Nanobody variants against the acetolactate synthase small subunit

The target is the acetolactate synthase small subunit from Actinomycetes.

Target sequence: MTRHSLSLLLRNEPGALARIVVLFSSRGVDVESLSLAPVERGDLSRLDVVVDLQAGRTVVQLIKQLGRVVDVKNVVDRTHDEALELGA

Starting nanobody, numbered sequentially along the chain: ELQLVESGGGLVQAGGSLTVSCAASGFTGSVIEEGWSRQAPGKERELVAGITSNGGTFYADTVKGRFTISRDNAKNTLYLQMNSLKPEDTAMYYCARFLKSISNPRRLGLYWGQGTQVTVSG

All structures and binding effects here are computed predictions, not laboratory measurements.

Mutant 1. Introduce R106F+L110A and what you get is a decline in predicted binding. In the parent, here the starting design, CDR3 residue R106 forms a backbone-to-backbone hydrogen bond with target L36 and rests against target A37, while binder L110 covers V21 on a target helix. The mutant cannot be placed reliably. Alanine may leave that valine uncovered, or phenylalanine may fit poorly beside the target's strand.

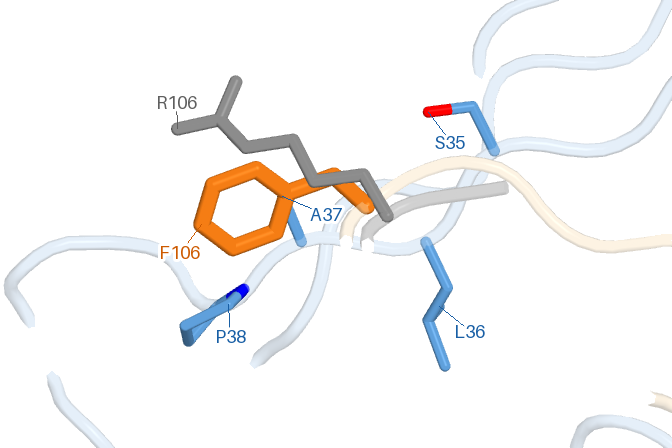
R106F beside target S35, L36 and A37, with the old side chain gray, the new one orange and the target's residues blue. Only one of the repeated predictions is pictured each time, with dashes for its possible hydrogen bonds; the text goes by what most predictions agree on, which may be fewer bonds.

Mutant 2. Should E33R be adopted, the target is expected to be held far more weakly. E33, in CDR1, only grazes target G15, L17 and A18, yet with arginine there no dependable binding position emerges. Such light contacts do not explain so large a loss, though the reversed charge and longer side chain are plausible causes.

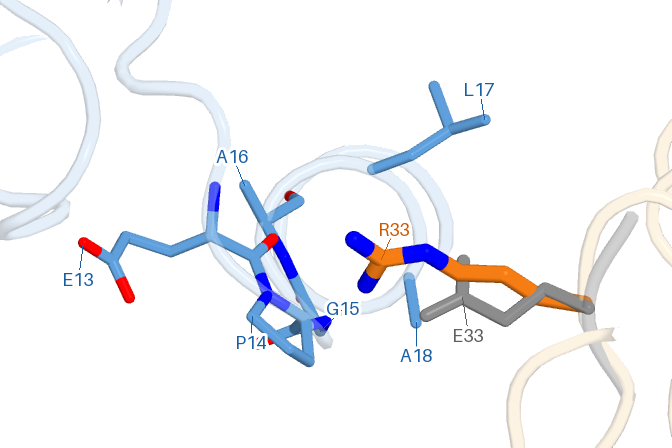
E33R overlaid on the parent's pose, near target G15, L17 and A18.

Mutant 3. With R107Y+L108Y introduced, the modelled affinity for the target falls. In the parent's CDR3, R107 brushes target S33, L34 and S35, while L108 pairs its backbone with target L34 and leans on target L36. The mutant's placement is uncertain. Adjacent aromatic rings may be too bulky for a loop running so close to the target's strand, but neither can be blamed individually.

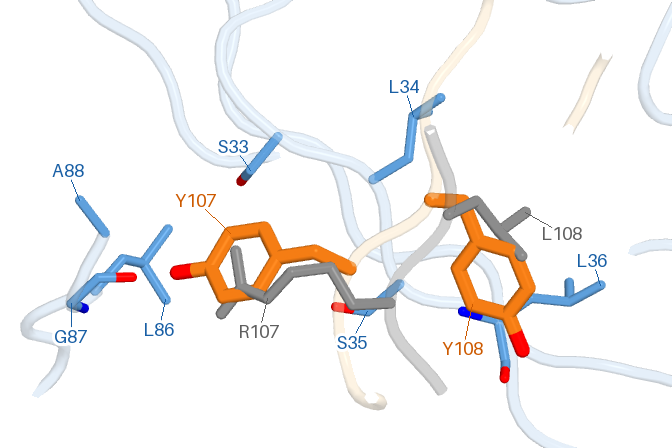
R107Y+L108Y overlaid on the parent's pose, along target S33 to L36.

Mutant 4. Introduce L108W alone and predicted binding declines. The parent's backbone bond to target L34 and its contact with target L36 give way to a complex too uncertain to interpret. Tryptophan has the same backbone groups as leucine and is also hydrophobic, so the likely problem is the size and shape of its ring system.

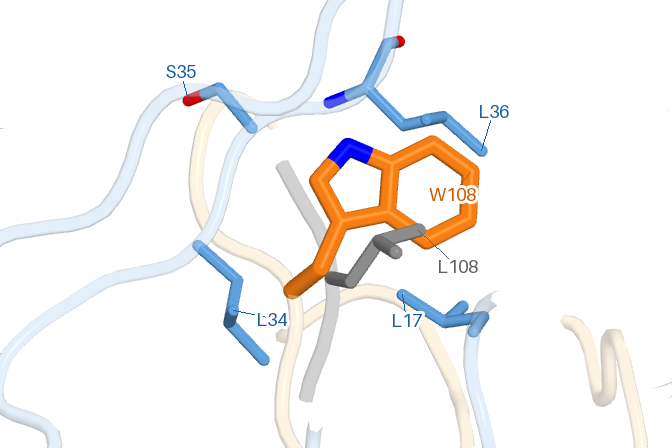
L108W overlaid on the parent's pose, near target L17, L34 and L36.

Mutant 5. Should F58I be adopted, the predicted hold on the target weakens. F58, in CDR2, lies across target P14, G15 and A18, where a loop runs into a helix. The isoleucine version has no trustworthy placement. A flat ring suits the shallow surface that proline, glycine and alanine offer, and a smaller, branched side chain probably cannot cover it as well.

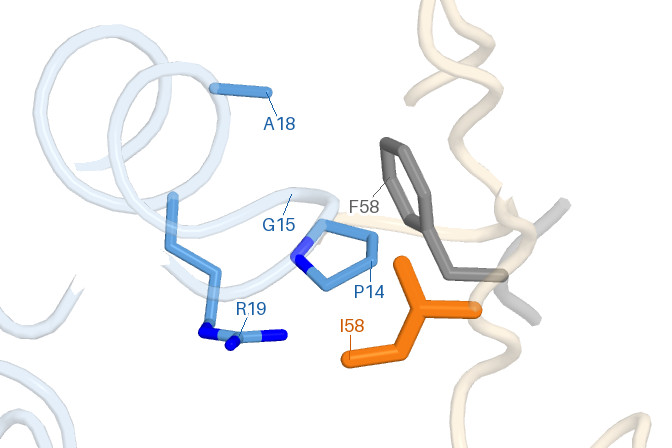
F58I beside target P14, G15, A18 and R19.

Mutant 6. With R106N+R107Q introduced, the computed affinity rises, and this mutant becomes the parent. N106 keeps the backbone bond to target L36 and the contact with target A37. Q107 still skims target L34 and S35, though no longer S33. The contacts at these positions change too little to explain the gain. Shorter, neutral side chains may help by reducing the crowding of positive charge in CDR3.

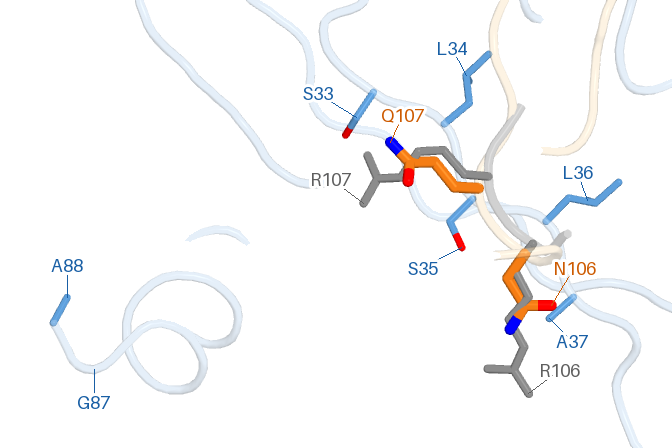
R106N+R107Q along target S33 to A37.

Mutant 7. Introduce E33V and what you get is a steep decline in predicted binding. In the new parent, E33 forms a hydrogen bond to the backbone of target A18. Valine's side chain cannot make such a bond, and the mutant finds no convincing position on the target. This suggests that the site needs a polar partner despite the hydrophobic residues nearby.

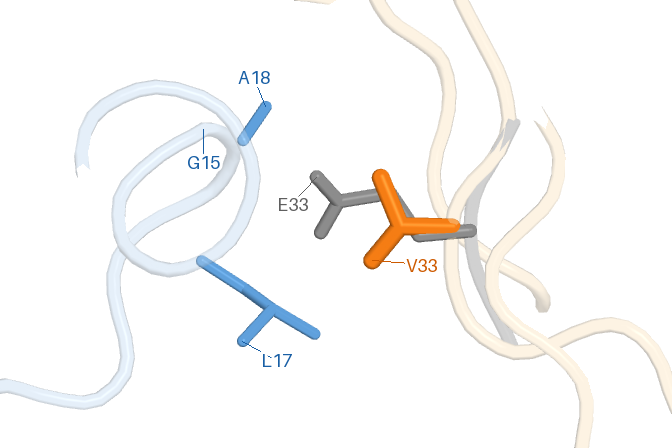
E33V overlaid on the parent's pose, near target G15, L17 and A18.

Mutant 8. Should E33Y+Q107Y be adopted, the target is predicted to be held far more weakly. Tyrosines replace both the glutamate bonded to target A18 and the glutamine that grazes target L34 and S35, and the resulting complex is unreliable. The earlier single mutations make position 33 the main suspect, although Y107 may contribute.

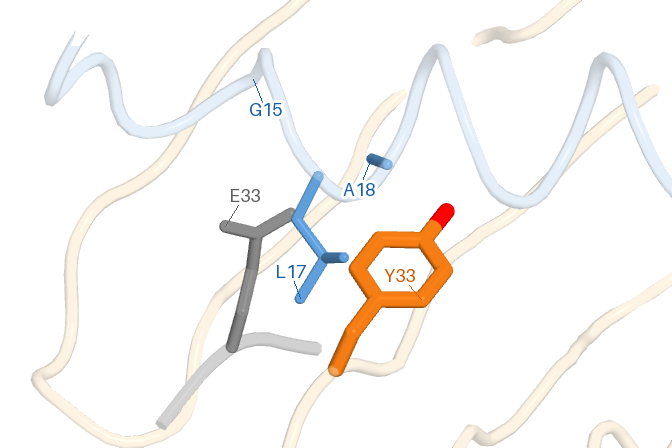
E33Y beside target G15, L17 and A18.

Mutant 9. With E33S+F98V introduced, the modelled affinity falls sharply. In the parent, F98 of CDR3 sits against target L17, A18, V21 and L34, next to where binder E33 bonds to the target backbone. Both side chains shrink, and no clear binding mode remains. Serine can hydrogen bond but may be too short to stand in for glutamate. This pair alone cannot show which mutation does the damage.

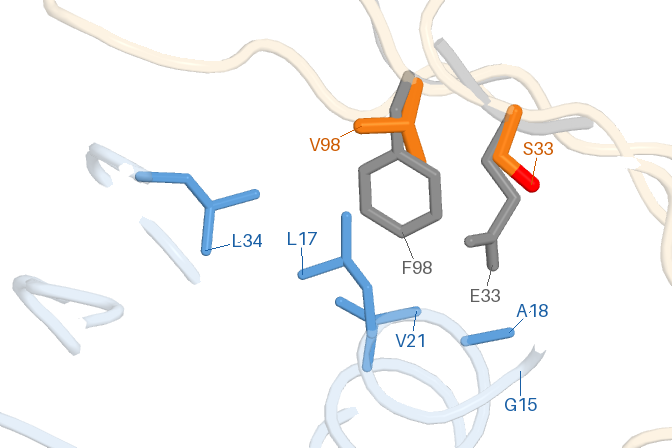
E33S+F98V overlaid on the parent's pose, near target L17, A18, V21 and L34.

Mutant 10. Introduce L108I and you get no real shift in predicted binding, so L108 stays. Like leucine in this parent, isoleucine makes the backbone bond to target L34 and nestles against target L34 and L36. Set beside L108W, this suggests that the site accepts different branching as long as the side chain remains aliphatic and of similar size.

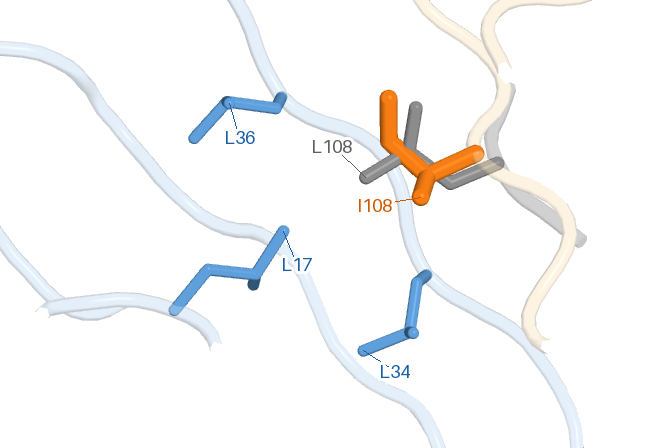
L108I beside target L17, L34 and L36.

Mutant 11. Should E33K be adopted, the computed hold on the target becomes far weaker. Lysine replaces the carboxylate of E33, which bonds to the backbone of target A18, with a positive amine, and the binder's position becomes uncertain. Neutral valine also fares very badly, so the common cause is more likely the loss of glutamate than positive charge as such. Exposed backbone NH groups near the start of a helix often favor an acidic partner.

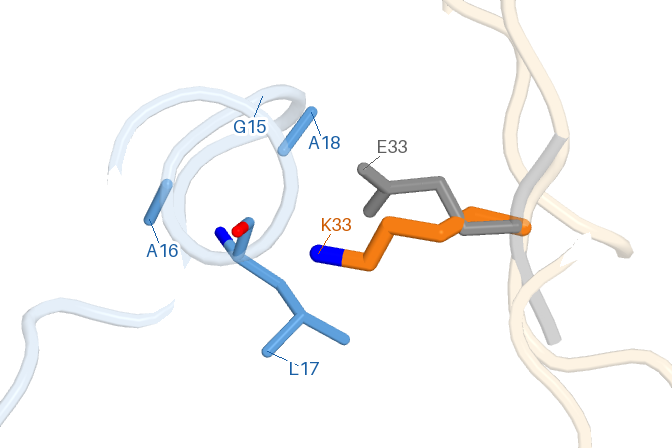
E33K overlaid on the parent's pose, near target G15 to A18.

Mutant 12. With T52M introduced, the predicted affinity holds about steady, and the parent keeps T52. Threonine and methionine at this CDR2 position both touch target P14. The longer, more hydrophobic side chain picks up no new partner, which is probably why it adds nothing.

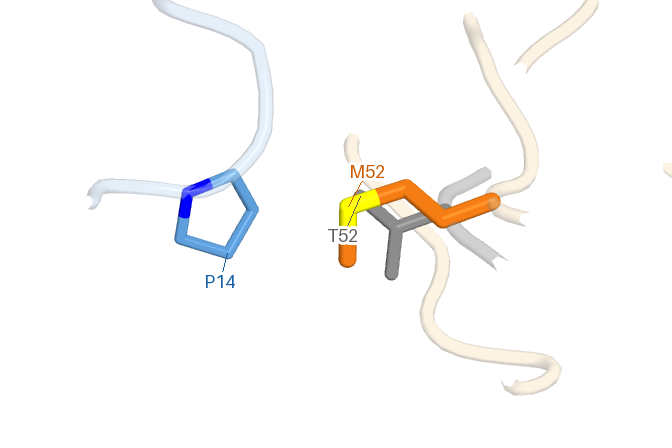
T52M beside target P14.

Mutant 13. Introduce N106F+L108M and the result is a large decline in modelled binding. These positions fasten CDR3 to the target's strand, N106 through the backbone of target L36 and L108 through that of target L34. With both changed, the binder cannot be positioned with confidence. A bulky ring and a more flexible methionine may disturb that pairing. F106 also appears in mutant 1, but neither mutant tests it alone.

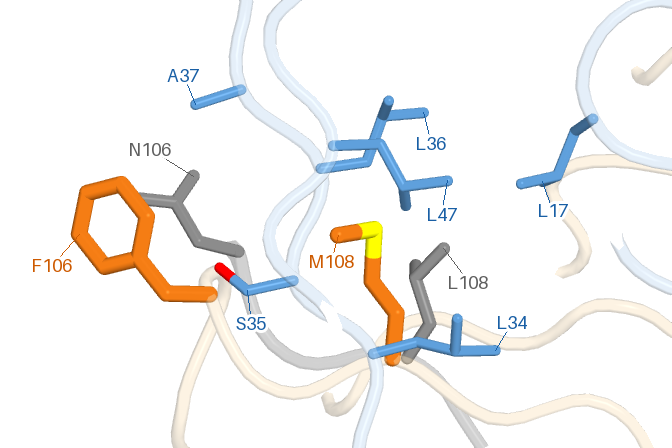
N106F+L108M overlaid on the parent's pose, near target L17 and L34 to A37.

Mutant 14. Should G56S+F98V be adopted, the target is expected to be held more tightly, so both mutations are carried forward. In CDR2, G56 has no lasting contact, whereas S56 meets target P14. V98 keeps target L17 but gives up A18, V21 and L34. Meanwhile, the binder's framework residue R45 trades a backbone hydrogen bond to target S26 for packing against it. The new proline contact may help, though the mutations are not separated here. Valine is evidently acceptable at 98, which points toward E33S as the trouble in mutant 9.

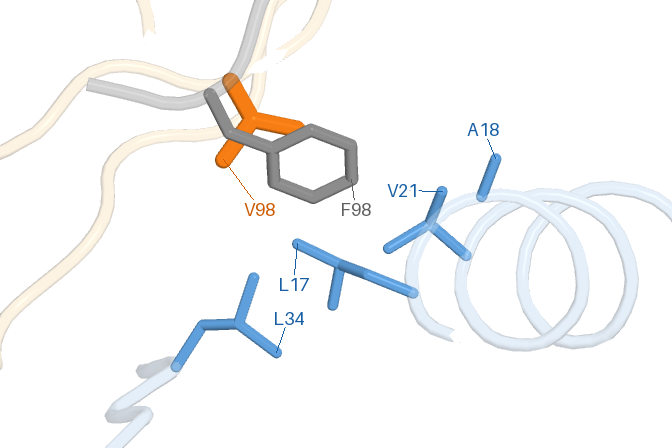
F98V beside target L17, A18, V21 and L34.

Mutant 15. With I32Y introduced, the computed affinity rises, making this the new parent. In CDR1, I32 hardly reaches target L17, while Y32 lies against both L17 on the target's helix and L36 on its strand. The larger ring probably helps by spanning the hydrophobic surface between them. Binder N106 also adjusts, gaining packing against target L36 and losing a backbone hydrogen bond to target S35.

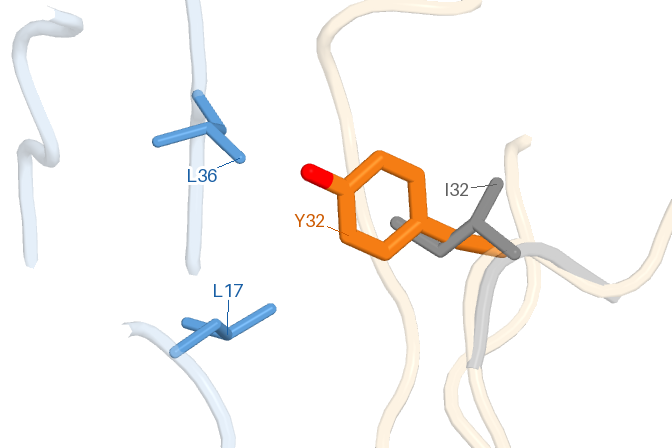
I32Y beside target L17 and L36.

Mutant 16. Introduce S103D+Q107R and you get essentially no shift in predicted binding, so the parent stands. CDR3 position 103 has no persistent target contact as either serine or aspartate, and R107 skims target L34 and S35 just as Q107 does. Restoring this arginine at no apparent cost hints that R106N matters more in mutant 6, although the added aspartate could be offsetting its charge.

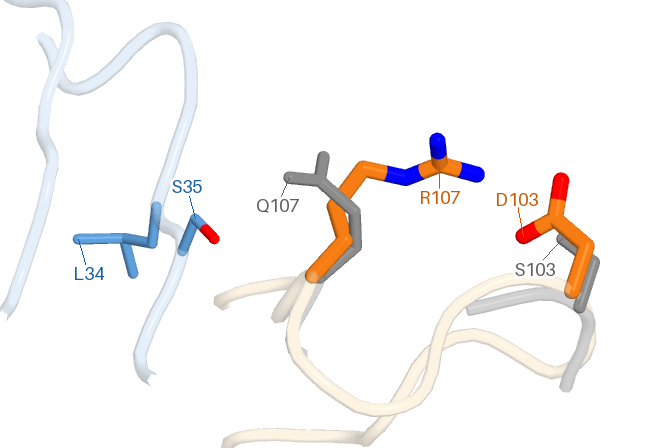
S103D+Q107R shown with target L34 and S35.

Mutant 17. Should V98F be adopted, the target is predicted to be held about equally tightly, and V98 stays. Phenylalanine keeps target L17 and regains A18, V21 and L34. Binder R45 picks up target V22 and its backbone bond to target S26, while binder S56 loses target P14. These changes may cancel, so broader contact need not mean a better design. The tie also suggests that G56S drives the gain in mutant 14, with the caveat that Y32 is now present.

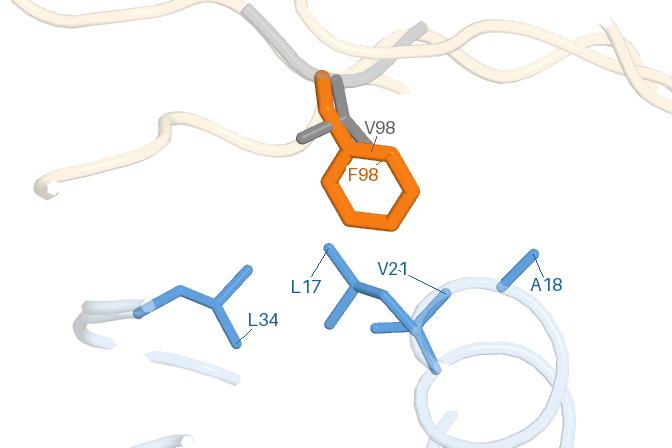
V98F beside target L17, A18, V21 and L34.

Mutant 18. With S56F+V98R introduced, the modelled affinity falls a long way. The parent sets S56 against target P14 and V98 against target L17, whereas the mutant has no reliable placement. Arginine would bring a charge into a hydrophobic patch that accepts both valine and phenylalanine, which seems the likelier cause, but a bulky F56 could also crowd the target's loop.

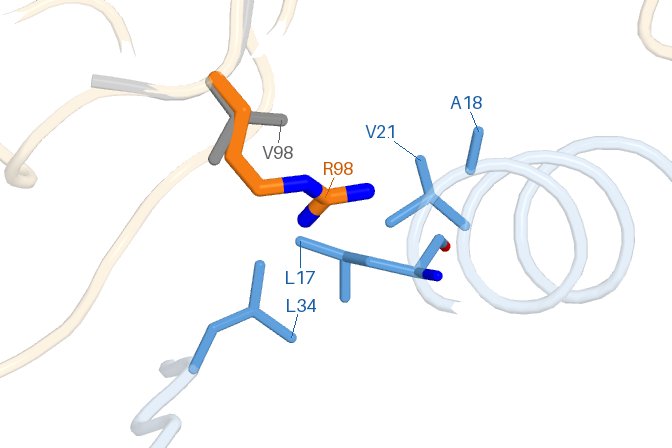
V98R overlaid on the parent's pose, near target L17, A18, V21 and L34.

The best design overall is mutant 15, which carries I32Y+G56S+F98V+R106N+R107Q relative to the start. It is predicted to bind far better than the starting nanobody, with moderate confidence in the modelled interface.

Final sequence: ELQLVESGGGLVQAGGSLTVSCAASGFTGSVYEEGWSRQAPGKERELVAGITSNGSTFYADTVKGRFTISRDNAKNTLYLQMNSLKPEDTAMYYCARVLKSISNPNQLGLYWGQGTQVTVSG

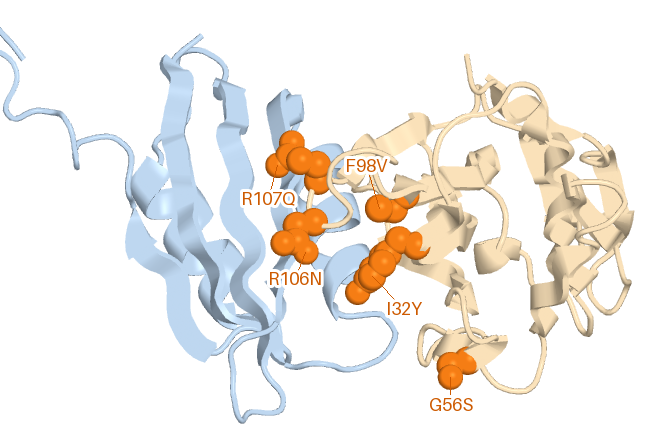
The final complex, with the target pale blue, the binder pale orange and the side chains that differ from the start as orange spheres.

The predictions favor a binder that covers the target's hydrophobic surface at L17, A18, V21, L34 and L36 while pairing CDR3 with the strand. Binder positions 106 and 108 supply the backbone bonds, with asparagine favored at 106 and leucine or isoleucine at 108. Tyrosine at 32 bridges helix and strand, and 98 can be valine or phenylalanine. Around target P14 to A18, the favored binder residues are glutamate at 33, phenylalanine at 58 and probably serine at 56. Positions 52, 103 and 107 tolerate some change.

The rest of the modelled interface sets binder E44 in a salt bridge with target R27, binder R45 against target S25 and S26, binder L47 on target A18 and V22, and binder L110 on target V21. None of these is mutated alone, so their preferences remain open.

Above all, the predictions argue against replacing binder E33, since every mutant lacking it fares far worse. They also disfavor tryptophan at 108 and isoleucine at 58 and, on the weaker evidence of paired mutations, aromatic rings at 106 or 107 and arginine at 98.